# Mutating an antibody Fv against lipoprotein LpqH

The starting design, an Fv of 241 residues, had no dependable modeled position on its target, the mycobacterial lipoprotein LpqH. Every structure here was computed rather than measured, so read each effect on binding as a prediction.

Target sequence (possibly a single domain): MPPGTAQVTINDHALPETHAVKCVPMGSLTAVTTGDSAVGTNAFVSNESALTAKSVNISNLGGFTGSFADGLQGAAGVTLQGYTYTIRGRAEGFDTDNASLRAVGTFTIKVAC

Starting design: VH: QVQLVQSGAEVKKPGSSVKVSCKASGGSLSNNELSWVRQAPGQGLEWMGWIFSNPDATNYAQKFQGRVIITADESSNTAYMELNSLKSEDTAVYYCAKLDITIVQTGNKYGLDVKIIWGQGTMVTVSS VL: DIVLTQTPLSLPVSLGDQASISCRSSQSLLDKYGNNNLHWYLQKPGQSPKLLIYKASNRASGVPDRFSGSGSGTDFTLKISRVEAEDLGVYFCSQQAVDDPYTFGAGTKLELK

Co-folded model of the target and the binder:
Amino acid sequence: MPPGTAQVTINDHALPETHAVKCVPMGSLTAVTTGDSAVGTNAFVSNESALTAKSVNISNLGGFTGSFADGLQGAAGVTLQGYTYTIRGRAEGFDTDNASLRAVGTFTIKVAC
Amino acid sequence: QVQLVQSGAEVKKPGSSVKVSCKASGGSLSNNELSWVRQAPGQGLEWMGWIFSNPDATNYAQKFQGRVIITADESSNTAYMELNSLKSEDTAVYYCAKLDITIVQTGNKYGLDVKIIWGQGTMVTVSS
Amino acid sequence: DIVLTQTPLSLPVSLGDQASISCRSSQSLLDKYGNNNLHWYLQKPGQSPKLLIYKASNRASGVPDRFSGSGSGTDFTLKISRVEAEDLGVYFCSQQAVDDPYTFGAGTKLELK
């Protein structure tokens, strides 16, 4: 993928490619952001030992809002090929169309830093 | 560190309404669920409902459906719980509670600290 | 709604004793992702509840290792290896199953003999 691009898939529905990408190193963590706080994703990945996902927040994408938090809810894995992260897993939250019930949303976030 | 500070105690008459506030400081209410839970004197905990602020979405326990309204105001970073048609059995301490995920640094290493943060509680007494 | 039944409702102890509290769920809390969606809280008199154990067996941040949780499906146990004065209060189990309202057990009061 070209640097500065991202492809997000929520519940098996691929969303349009975006250039709203920010990758910020913070020691062993990298903050990976797509979109903005209202509509987007924010992830923290660690390379302290193995490459691992620590959190993923999904805000109103593909009709889903929710989070993965390592050590509390959801699950995620991450791979890096060149400068492209692939963060894949599941988050707990709600569907926009049925916000009265807790739901699980699946995600794949590909981000070329 | 996130803190949740609730409005003060209230004494209400049956048939009236109460609106309890829950203000967050040191963090945002957005993108995380916030729940309201009550506890009658000498009783266990009872979940009332939750809200995500942005988008504004709620889920209410069946027992409270139609009597409770949970809202949030992002500009003031404050959530509200309004309970209508009060009865004496609504006498309870009302708590807000929120999932909090923070980044903590130990030397050169970064980790996540995951907590449930509770407000201090608001006593609502319903009596004639 | 999922009913959580705690036993005992009152548990008198001496300081230094081991304590064991049971929580039984009316439905399995083991989800298709392998998580047991059962949590434990402690509430001291005049205080708000504090999370001790999440997802059946994981200690929350800052919780001493004398607390341990176990169980799966419908039967769960909280153990305190050596009771200290700060451990006295009411213990609640709670559940956050997908597509169900959150519910709580009635509580177990841990108190001095």

Residues are numbered sequentially along each chain, not by an antibody numbering scheme. Each mutant was made from, and compared with, the parent sequence, meaning the best design up to that point.

## 1. Heavy-chain Leu112Asp

Heavy-chain Leu112Asp was flagged for a predicted loss of affinity. It replaced a hydrophobic side chain in CDR-H3 with a short, negatively charged one. Neither version could be placed reliably on the target, so contacts could not explain the result. The mutation was dropped.

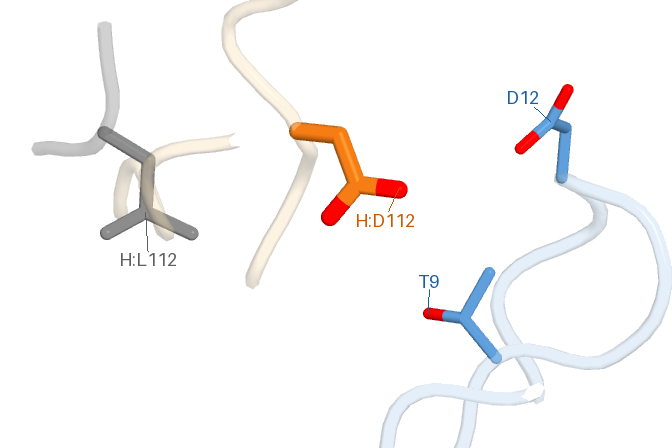
Heavy-chain Leu112Asp near target Thr9 and Asp12, with the old binder laid onto the new pose, the old side chain gray, the new one orange and target residues blue. Throughout, dashed lines are the polar contacts of just the one model drawn; only those that persist from model to model count as bonds in the text.

## 2. Heavy-chain Ala57Val

The complex bearing heavy-chain Ala57Val was predicted to be looser than with the parent sequence. Valine added branched bulk to CDR-H2, but the binding arrangement remained uncertain, leaving no structural explanation. Alanine stayed.

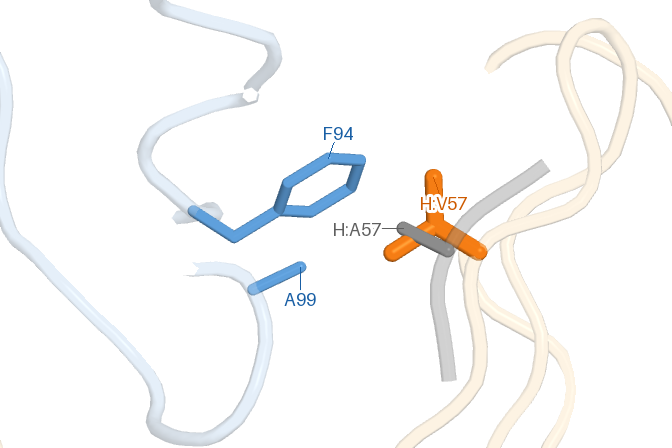
Heavy-chain Ala57Val with target Phe94 and Ala99.

## 3. Heavy-chain Ile103Val + Leu112Val

Heavy-chain Ile103Val + Leu112Val greatly improved predicted affinity. The Fv now took up a well-defined position, with both CDR-H3 valines against target Leu29 and Phe44, and heavy-chain Val112 also against target Lys54.

Each mutation removed one carbon while preserving hydrophobic character, which suggested that compact nonpolar side chains fitted this patch on the target's strands. Their separate contributions were unknown. The double mutant became the parent sequence.

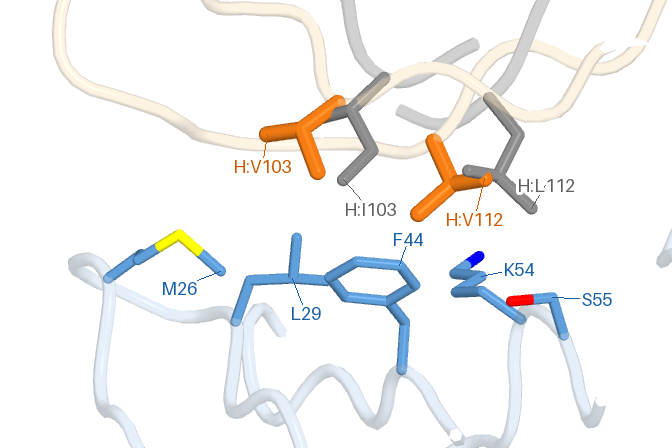
Heavy-chain Ile103Val + Leu112Val with target Met26, Leu29, Phe44, Lys54 and Ser55.

## 4. Heavy-chain Leu99Phe

Heavy-chain Leu99Phe drew a flag for a large predicted affinity loss. The CDR-H3 leucine had rested against target Leu72, whereas the mutant had no trustworthy placement. Both side chains are hydrophobic, so the larger, rigid ring may have been the wrong shape for the space. Leucine was retained.

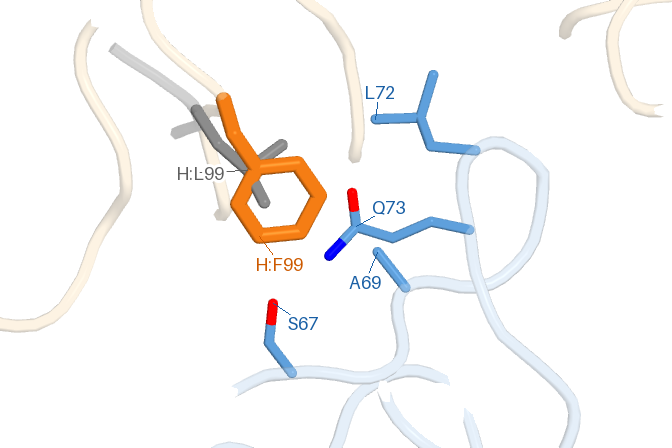
Heavy-chain Leu99Phe with target Ser67, Ala69, Leu72 and Gln73.

## 5. Heavy-chain Pro55Asn

With heavy-chain Pro55Asn, the complex was expected to be far tighter than with the parent sequence. The CDR-H2 proline had lain against target Asn60, while the asparagine only grazed target Ala38, Asn60 and Thr65.

The gains appeared nearby. Heavy-chain Phe52 met target Ser59, and heavy-chain Asn54 settled against target Ser37 and hydrogen-bonded to its backbone. Proline restricts backbone geometry, so removing it plausibly let its neighbors reach the target. This mutation was carried forward.

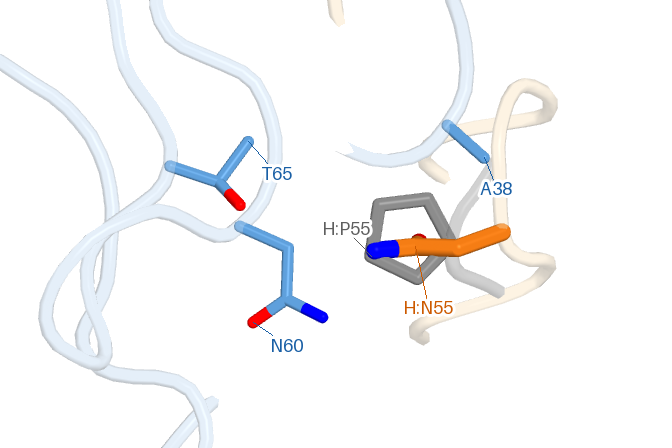
Heavy-chain Pro55Asn with target Ala38, Asn60 and Thr65.

## 6. Light-chain Tyr33Met + Asn35Gly

Light-chain Tyr33Met + Asn35Gly sharply weakened computed affinity. In CDR-L1, the tyrosine had contacted target Arg90 and Val104, but methionine kept only the arginine. Glycine lost the asparagine's faint contact with that same arginine, and light-chain Asp31 came close to the similarly charged target Glu92.

Reduced packing, a more flexible loop and charge repulsion could all have contributed. Neither mutation was kept.

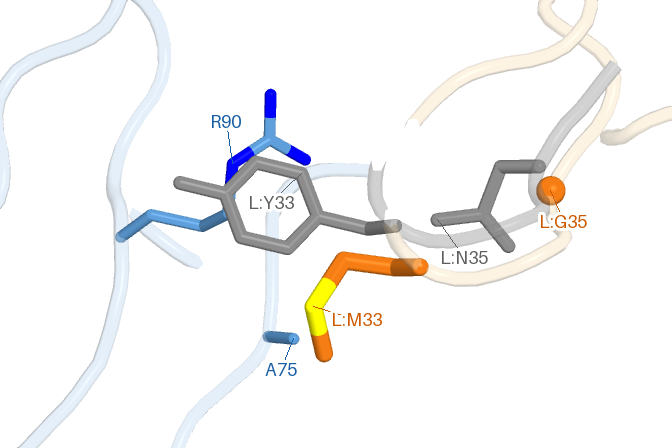
Light-chain Tyr33Met + Asn35Gly with target Ala75 and Arg90, the old binder laid onto the new pose.

## 7. Heavy-chain Val112Ser + light-chain Tyr102His

Heavy-chain Val112Ser + light-chain Tyr102His was flagged for a steep drop in predicted affinity. The valine had touched target Leu29, Phe44 and Lys54, and the CDR-L3 tyrosine had leaned on target Arg102 and hydrogen-bonded to it. The mutant no longer had a reliable binding position.

A small polar serine probably suited the hydrophobic patch poorly, although the histidine could also have been responsible. The pair was discarded.

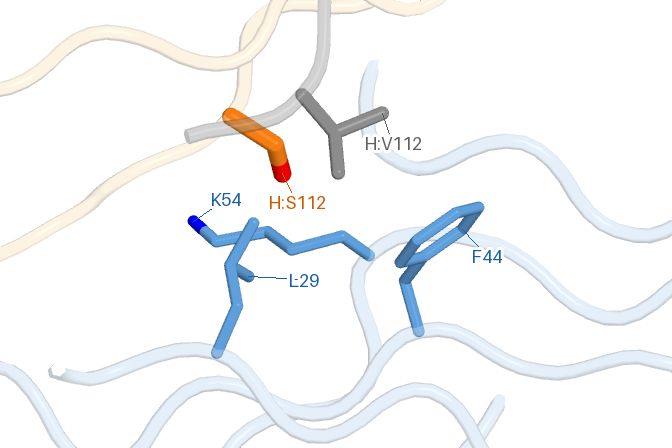
Heavy-chain Val112Ser with target Leu29, Phe44 and Lys54.

## 8. Light-chain Tyr33Arg

The complex bearing light-chain Tyr33Arg was modeled as much looser than with the parent sequence. The tyrosine had spanned target Arg90 and Val104, and with arginine the Fv's placement became uncertain. Bringing a positive charge toward target Arg90 while giving up an aromatic surface was a plausible cause. Tyrosine stayed.

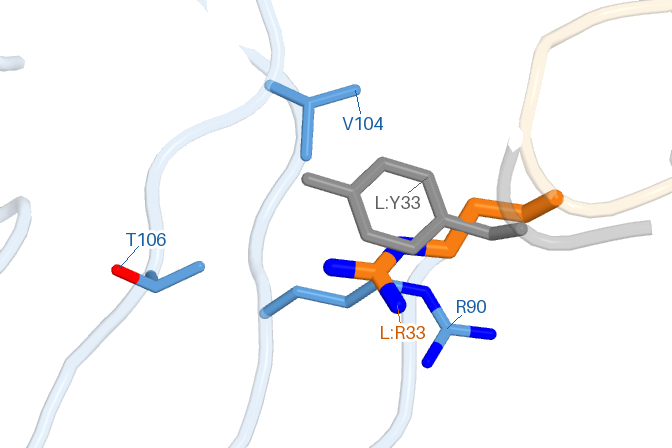
Light-chain Tyr33Arg with target Arg90, Val104 and Thr106.

## 9. Light-chain Gln96Thr + Asp100Tyr

Light-chain Gln96Thr + Asp100Tyr improved predicted affinity. In CDR-L3, the glutamine's packing against target Arg102 gave way to a hydrogen bond from the threonine's backbone. The aspartate had only brushed target Leu101 and Arg102, whereas the broader tyrosine lay against target Ser100 and Arg102.

Elsewhere, heavy-chain Glu33 and Trp50 gained contact with target Phe94 and Ala99, respectively, and heavy-chain Asn54 hydrogen-bonded to target Ser59. Hydrogen bonds were lost between heavy-chain Asn59 and target Ser100, and from light-chain Asp99 and Tyr102 to target Arg102. The new contacts apparently outweighed those losses, though neither mutation could be credited alone. Both entered the parent sequence.

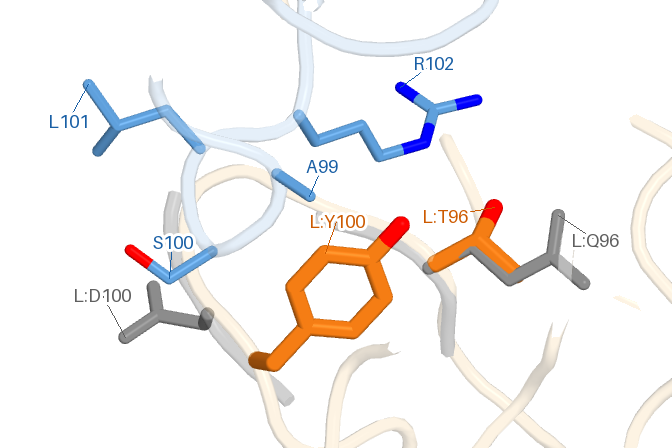
Light-chain Gln96Thr + Asp100Tyr with target Ala99, Ser100, Leu101 and Arg102, the old binder laid onto the new pose.

## 10. Heavy-chain Glu33Met + Asn54Thr

The flag on heavy-chain Glu33Met + Asn54Thr was a large predicted affinity loss. Methionine preserved the CDR-H1 contact with target Phe94. Threonine, however, merely skimmed target Ser37 and Ala38, lacking the asparagine's hydrogen bonds to target Ser37 and Ser59.

Heavy-chain Asn31 and Asn32 also lost their hydrogen bonds to target Asn57, and the latter its bond to target Ser67. Disruption of this polar network was the likely cost, and the pair was dropped.

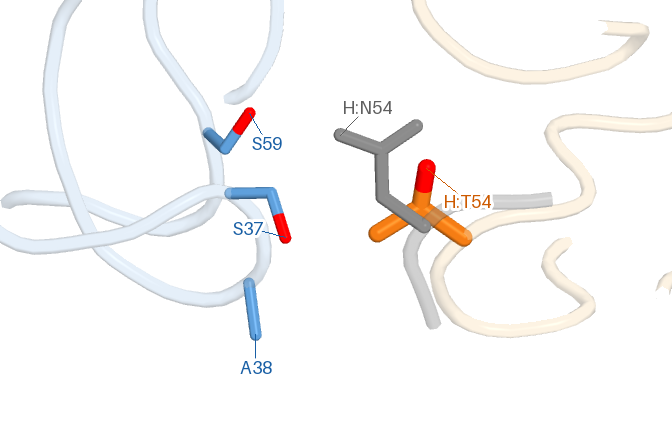
Heavy-chain Asn54Thr with target Ser37, Ala38 and Ser59.

## 11. Light-chain Asn37Tyr

With light-chain Asn37Tyr, the complex was predicted to be about as tight as before. A marginal CDR-L1 contact with target Arg102 was replaced by packing against target Glu92, and light-chain Lys55 no longer sat near the like-charged target Arg102. These changes looked favorable but brought no clear benefit, so the parent sequence stood.

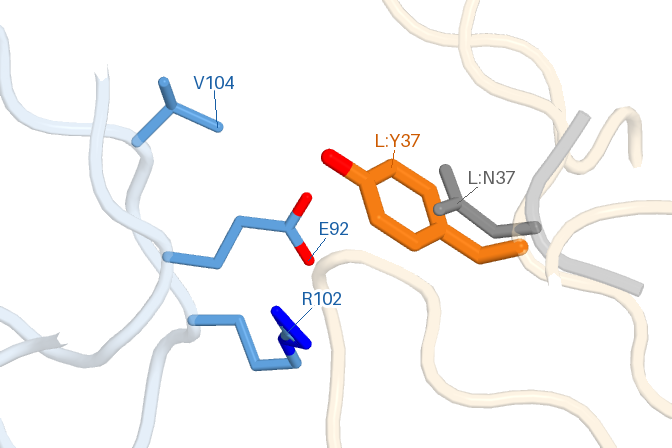
Light-chain Asn37Tyr with target Glu92, Arg102 and Val104.

## 12. Heavy-chain Leu99Arg + light-chain Tyr102Asp

Heavy-chain Leu99Arg + light-chain Tyr102Asp weakened modeled affinity. Arginine kept the leucine's contacts with target Leu72 and Gln73 and hydrogen-bonded to the latter, but lost target Ala69. Aspartate formed a salt bridge with target Arg102, which the tyrosine had by then only grazed.

Heavy-chain Lys109 and Tyr110 reached target Glu48 and Gly27, respectively. Heavy-chain Asn31 gained a hydrogen bond to target Asn42, but the CDR-H1 bonds to target Asn57 and Ser67 disappeared again. That loss, perhaps with the cost of partly burying new charges, may have outweighed the gains. Neither mutation was kept.

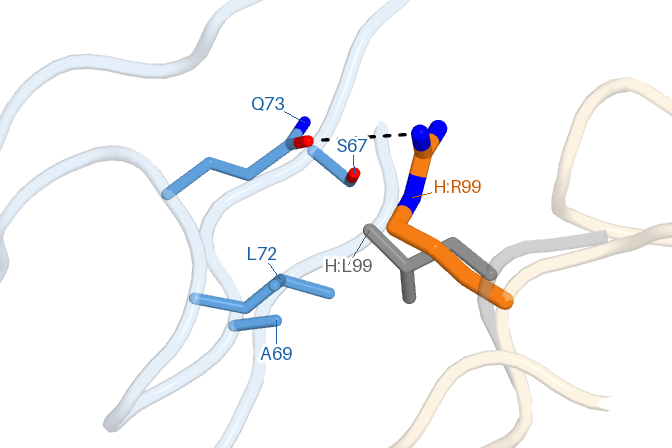
Heavy-chain Leu99Arg with target Ser67, Ala69, Leu72 and Gln73.

## 13. Light-chain Tyr33Phe + Val98Gln

Light-chain Tyr33Phe + Val98Gln was flagged as roughly neutral for predicted affinity. Phenylalanine retained the contacts with target Arg90 and Val104, suggesting that the tyrosine's hydroxyl was dispensable. Where valine had scarcely met target Arg102, glutamine made a backbone-to-backbone hydrogen bond, and light-chain Tyr102 also closed onto that arginine. The parent sequence was unchanged.

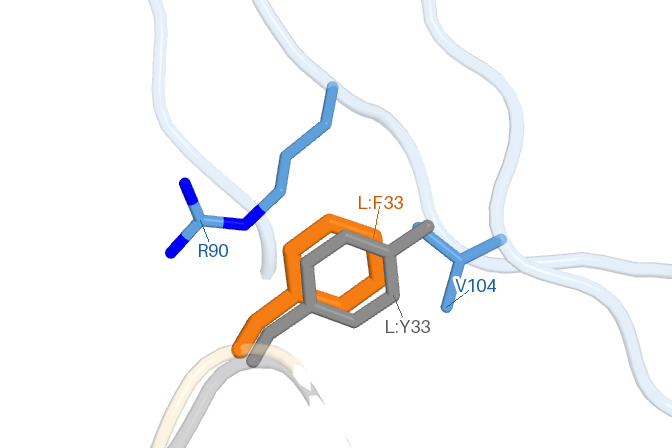
Light-chain Tyr33Phe with target Arg90 and Val104.

## 14. Light-chain Asn35Asp + Asn37Tyr

The complex bearing light-chain Asn35Asp + Asn37Tyr was expected to differ little in strength from that of the parent sequence. Aspartate turned a faint contact with target Arg90 into a salt bridge, but also approached the negative target Glu92. Tyrosine lay against target Glu92 and Arg102, and light-chain Lys55 was again clear of the latter.

Since the tyrosine alone had been neutral, the aspartate seemed to add little, perhaps because attraction and repulsion canceled. The pair was not adopted.

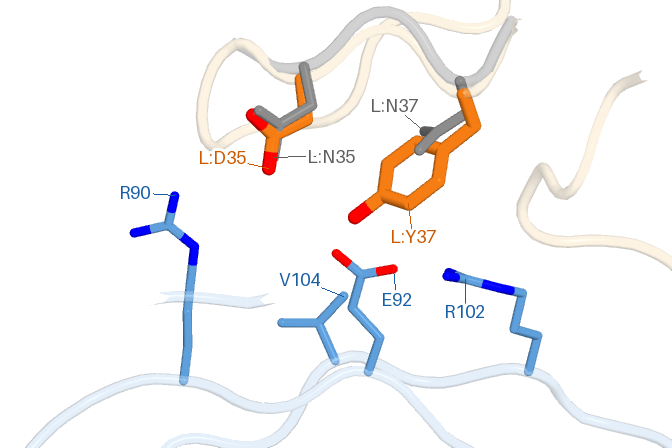
Light-chain Asn35Asp + Asn37Tyr with target Arg90, Glu92, Arg102 and Val104.

## 15. Heavy-chain Phe52Tyr + Asn55Leu

Heavy-chain Phe52Tyr + Asn55Leu left predicted affinity essentially as it was. The ring still contacted target Thr65 and Phe94, while a hydrogen bond replaced its packing against target Ser59. Leucine settled against target Ala38, Asn60 and Thr65, whereas the asparagine had only brushed target Thr96.

This tolerance fitted the idea that the earlier gain at heavy-chain position 55 came from removing proline. The parent sequence was retained.

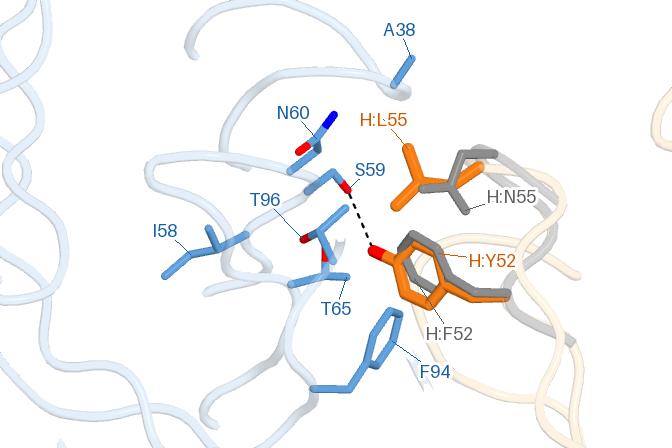
Heavy-chain Phe52Tyr + Asn55Leu with target Ala38, Ser59, Asn60, Thr65, Phe94 and Thr96.

## 16. Light-chain Asp99Gln

Light-chain Asp99Gln registered no appreciable change in computed affinity. Both residues made only glancing contact with target Leu101, so the charge seemed unimportant. Nearby, light-chain Thr96 and Tyr100 gained packing against target Arg102 and Leu101, respectively, and light-chain Val98 formed a backbone-to-backbone hydrogen bond with target Arg102. These additions gave no evident advantage, and aspartate stayed.

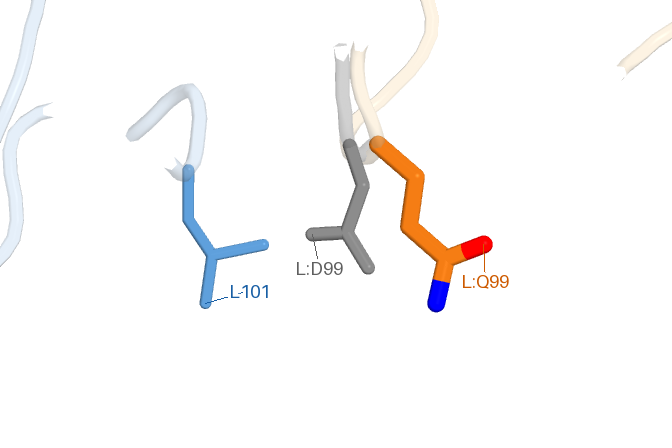
Light-chain Asp99Gln with target Leu101.

## 17. Heavy-chain Trp50Asn + light-chain Tyr33Leu

With heavy-chain Trp50Asn + light-chain Tyr33Leu, the complex was predicted to be far looser. The CDR-H2 tryptophan had covered target Phe94 and Ala99, while asparagine made no lasting contact. Leucine still reached target Arg90 and Val104.

Heavy-chain Asn32, Glu33 and Leu99 lost interactions with target Ser67, Phe94 and Gln73, respectively. New ones, from heavy-chain Asn55 to target Thr65 and from heavy-chain Tyr110 to target Gly27 and Ser28, did not compensate. The contacts pointed toward the missing tryptophan ring, but neither mutation was tested alone. Both were discarded.

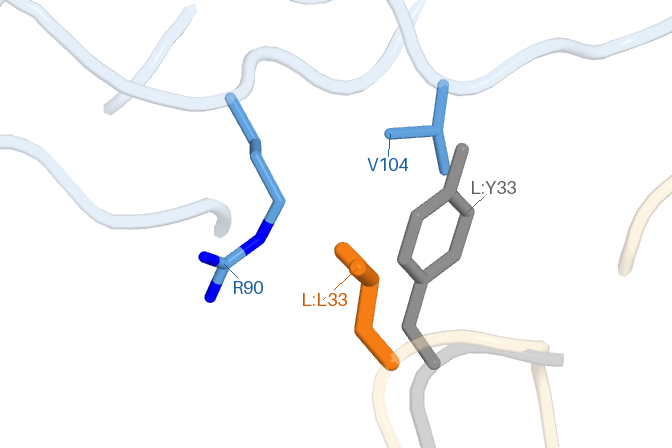
Light-chain Tyr33Leu with target Arg90 and Val104.

## The final design and what the target favors

The best design was mutant 9, carrying heavy-chain Pro55Asn + Ile103Val + Leu112Val and light-chain Gln96Thr + Asp100Tyr. It had a confidently modeled interface and was predicted to bind far better than the starting design.

Final sequence: VH: QVQLVQSGAEVKKPGSSVKVSCKASGGSLSNNELSWVRQAPGQGLEWMGWIFSNNDATNYAQKFQGRVIITADESSNTAYMELNSLKSEDTAVYYCAKLDITVVQTGNKYGVDVKIIWGQGTMVTVSS VL: DIVLTQTPLSLPVSLGDQASISCRSSQSLLDKYGNNNLHWYLQKPGQSPKLLIYKASNRASGVPDRFSGSGSGTDFTLKISRVEAEDLGVYFCSQTAVDYPYTFGAGTKLELK

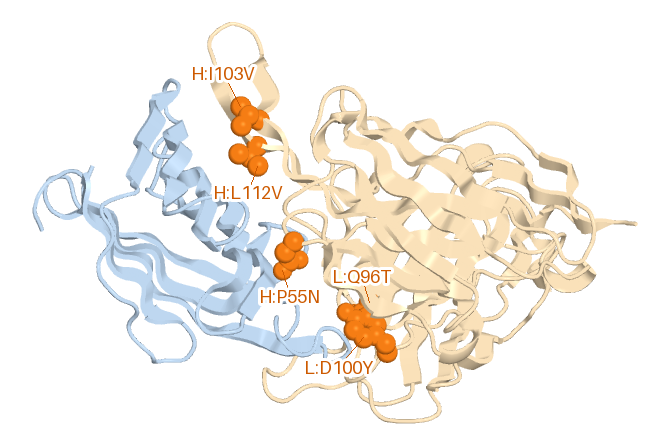
The whole final complex, with the target pale blue, the binder pale orange and side chains that differ from the start as orange spheres.

In CDR-H3, the predictions favored aliphatic side chains of closely matched size. Heavy-chain Val103 and Val112 suited target Leu29 and Phe44, with heavy-chain Tyr110 alongside, while heavy-chain Leu99, Ile101, Val114 and Ile116 covered the area around target Ala69 and Leu72.

In the other heavy-chain loops, they favored aromatic Trp50 and Phe52 against target Phe94, and a residue other than proline at position 55. Heavy-chain Asn31, Asn32 and Asn54 together supplied hydrogen bonds to target Asn57, Ser67, Ser37 and Ser59. On the light chain, they favored an aromatic ring at position 33 against target Arg90 and Val104, and the Thr96 and Tyr100 pairing at target Arg102. Light-chain Tyr54 against target Gly71 and Leu72, and a salt bridge from light-chain Lys55 to target Glu92, also contributed contacts but were never varied.

The predictions argued against aspartate at heavy-chain position 112, phenylalanine at heavy-chain position 99, arginine at light-chain position 33 and, less certainly, added bulk at heavy-chain position 57. They also disfavored combinations that removed the tryptophan or broke the asparagine network, even when new hydrogen bonds or a salt bridge formed elsewhere.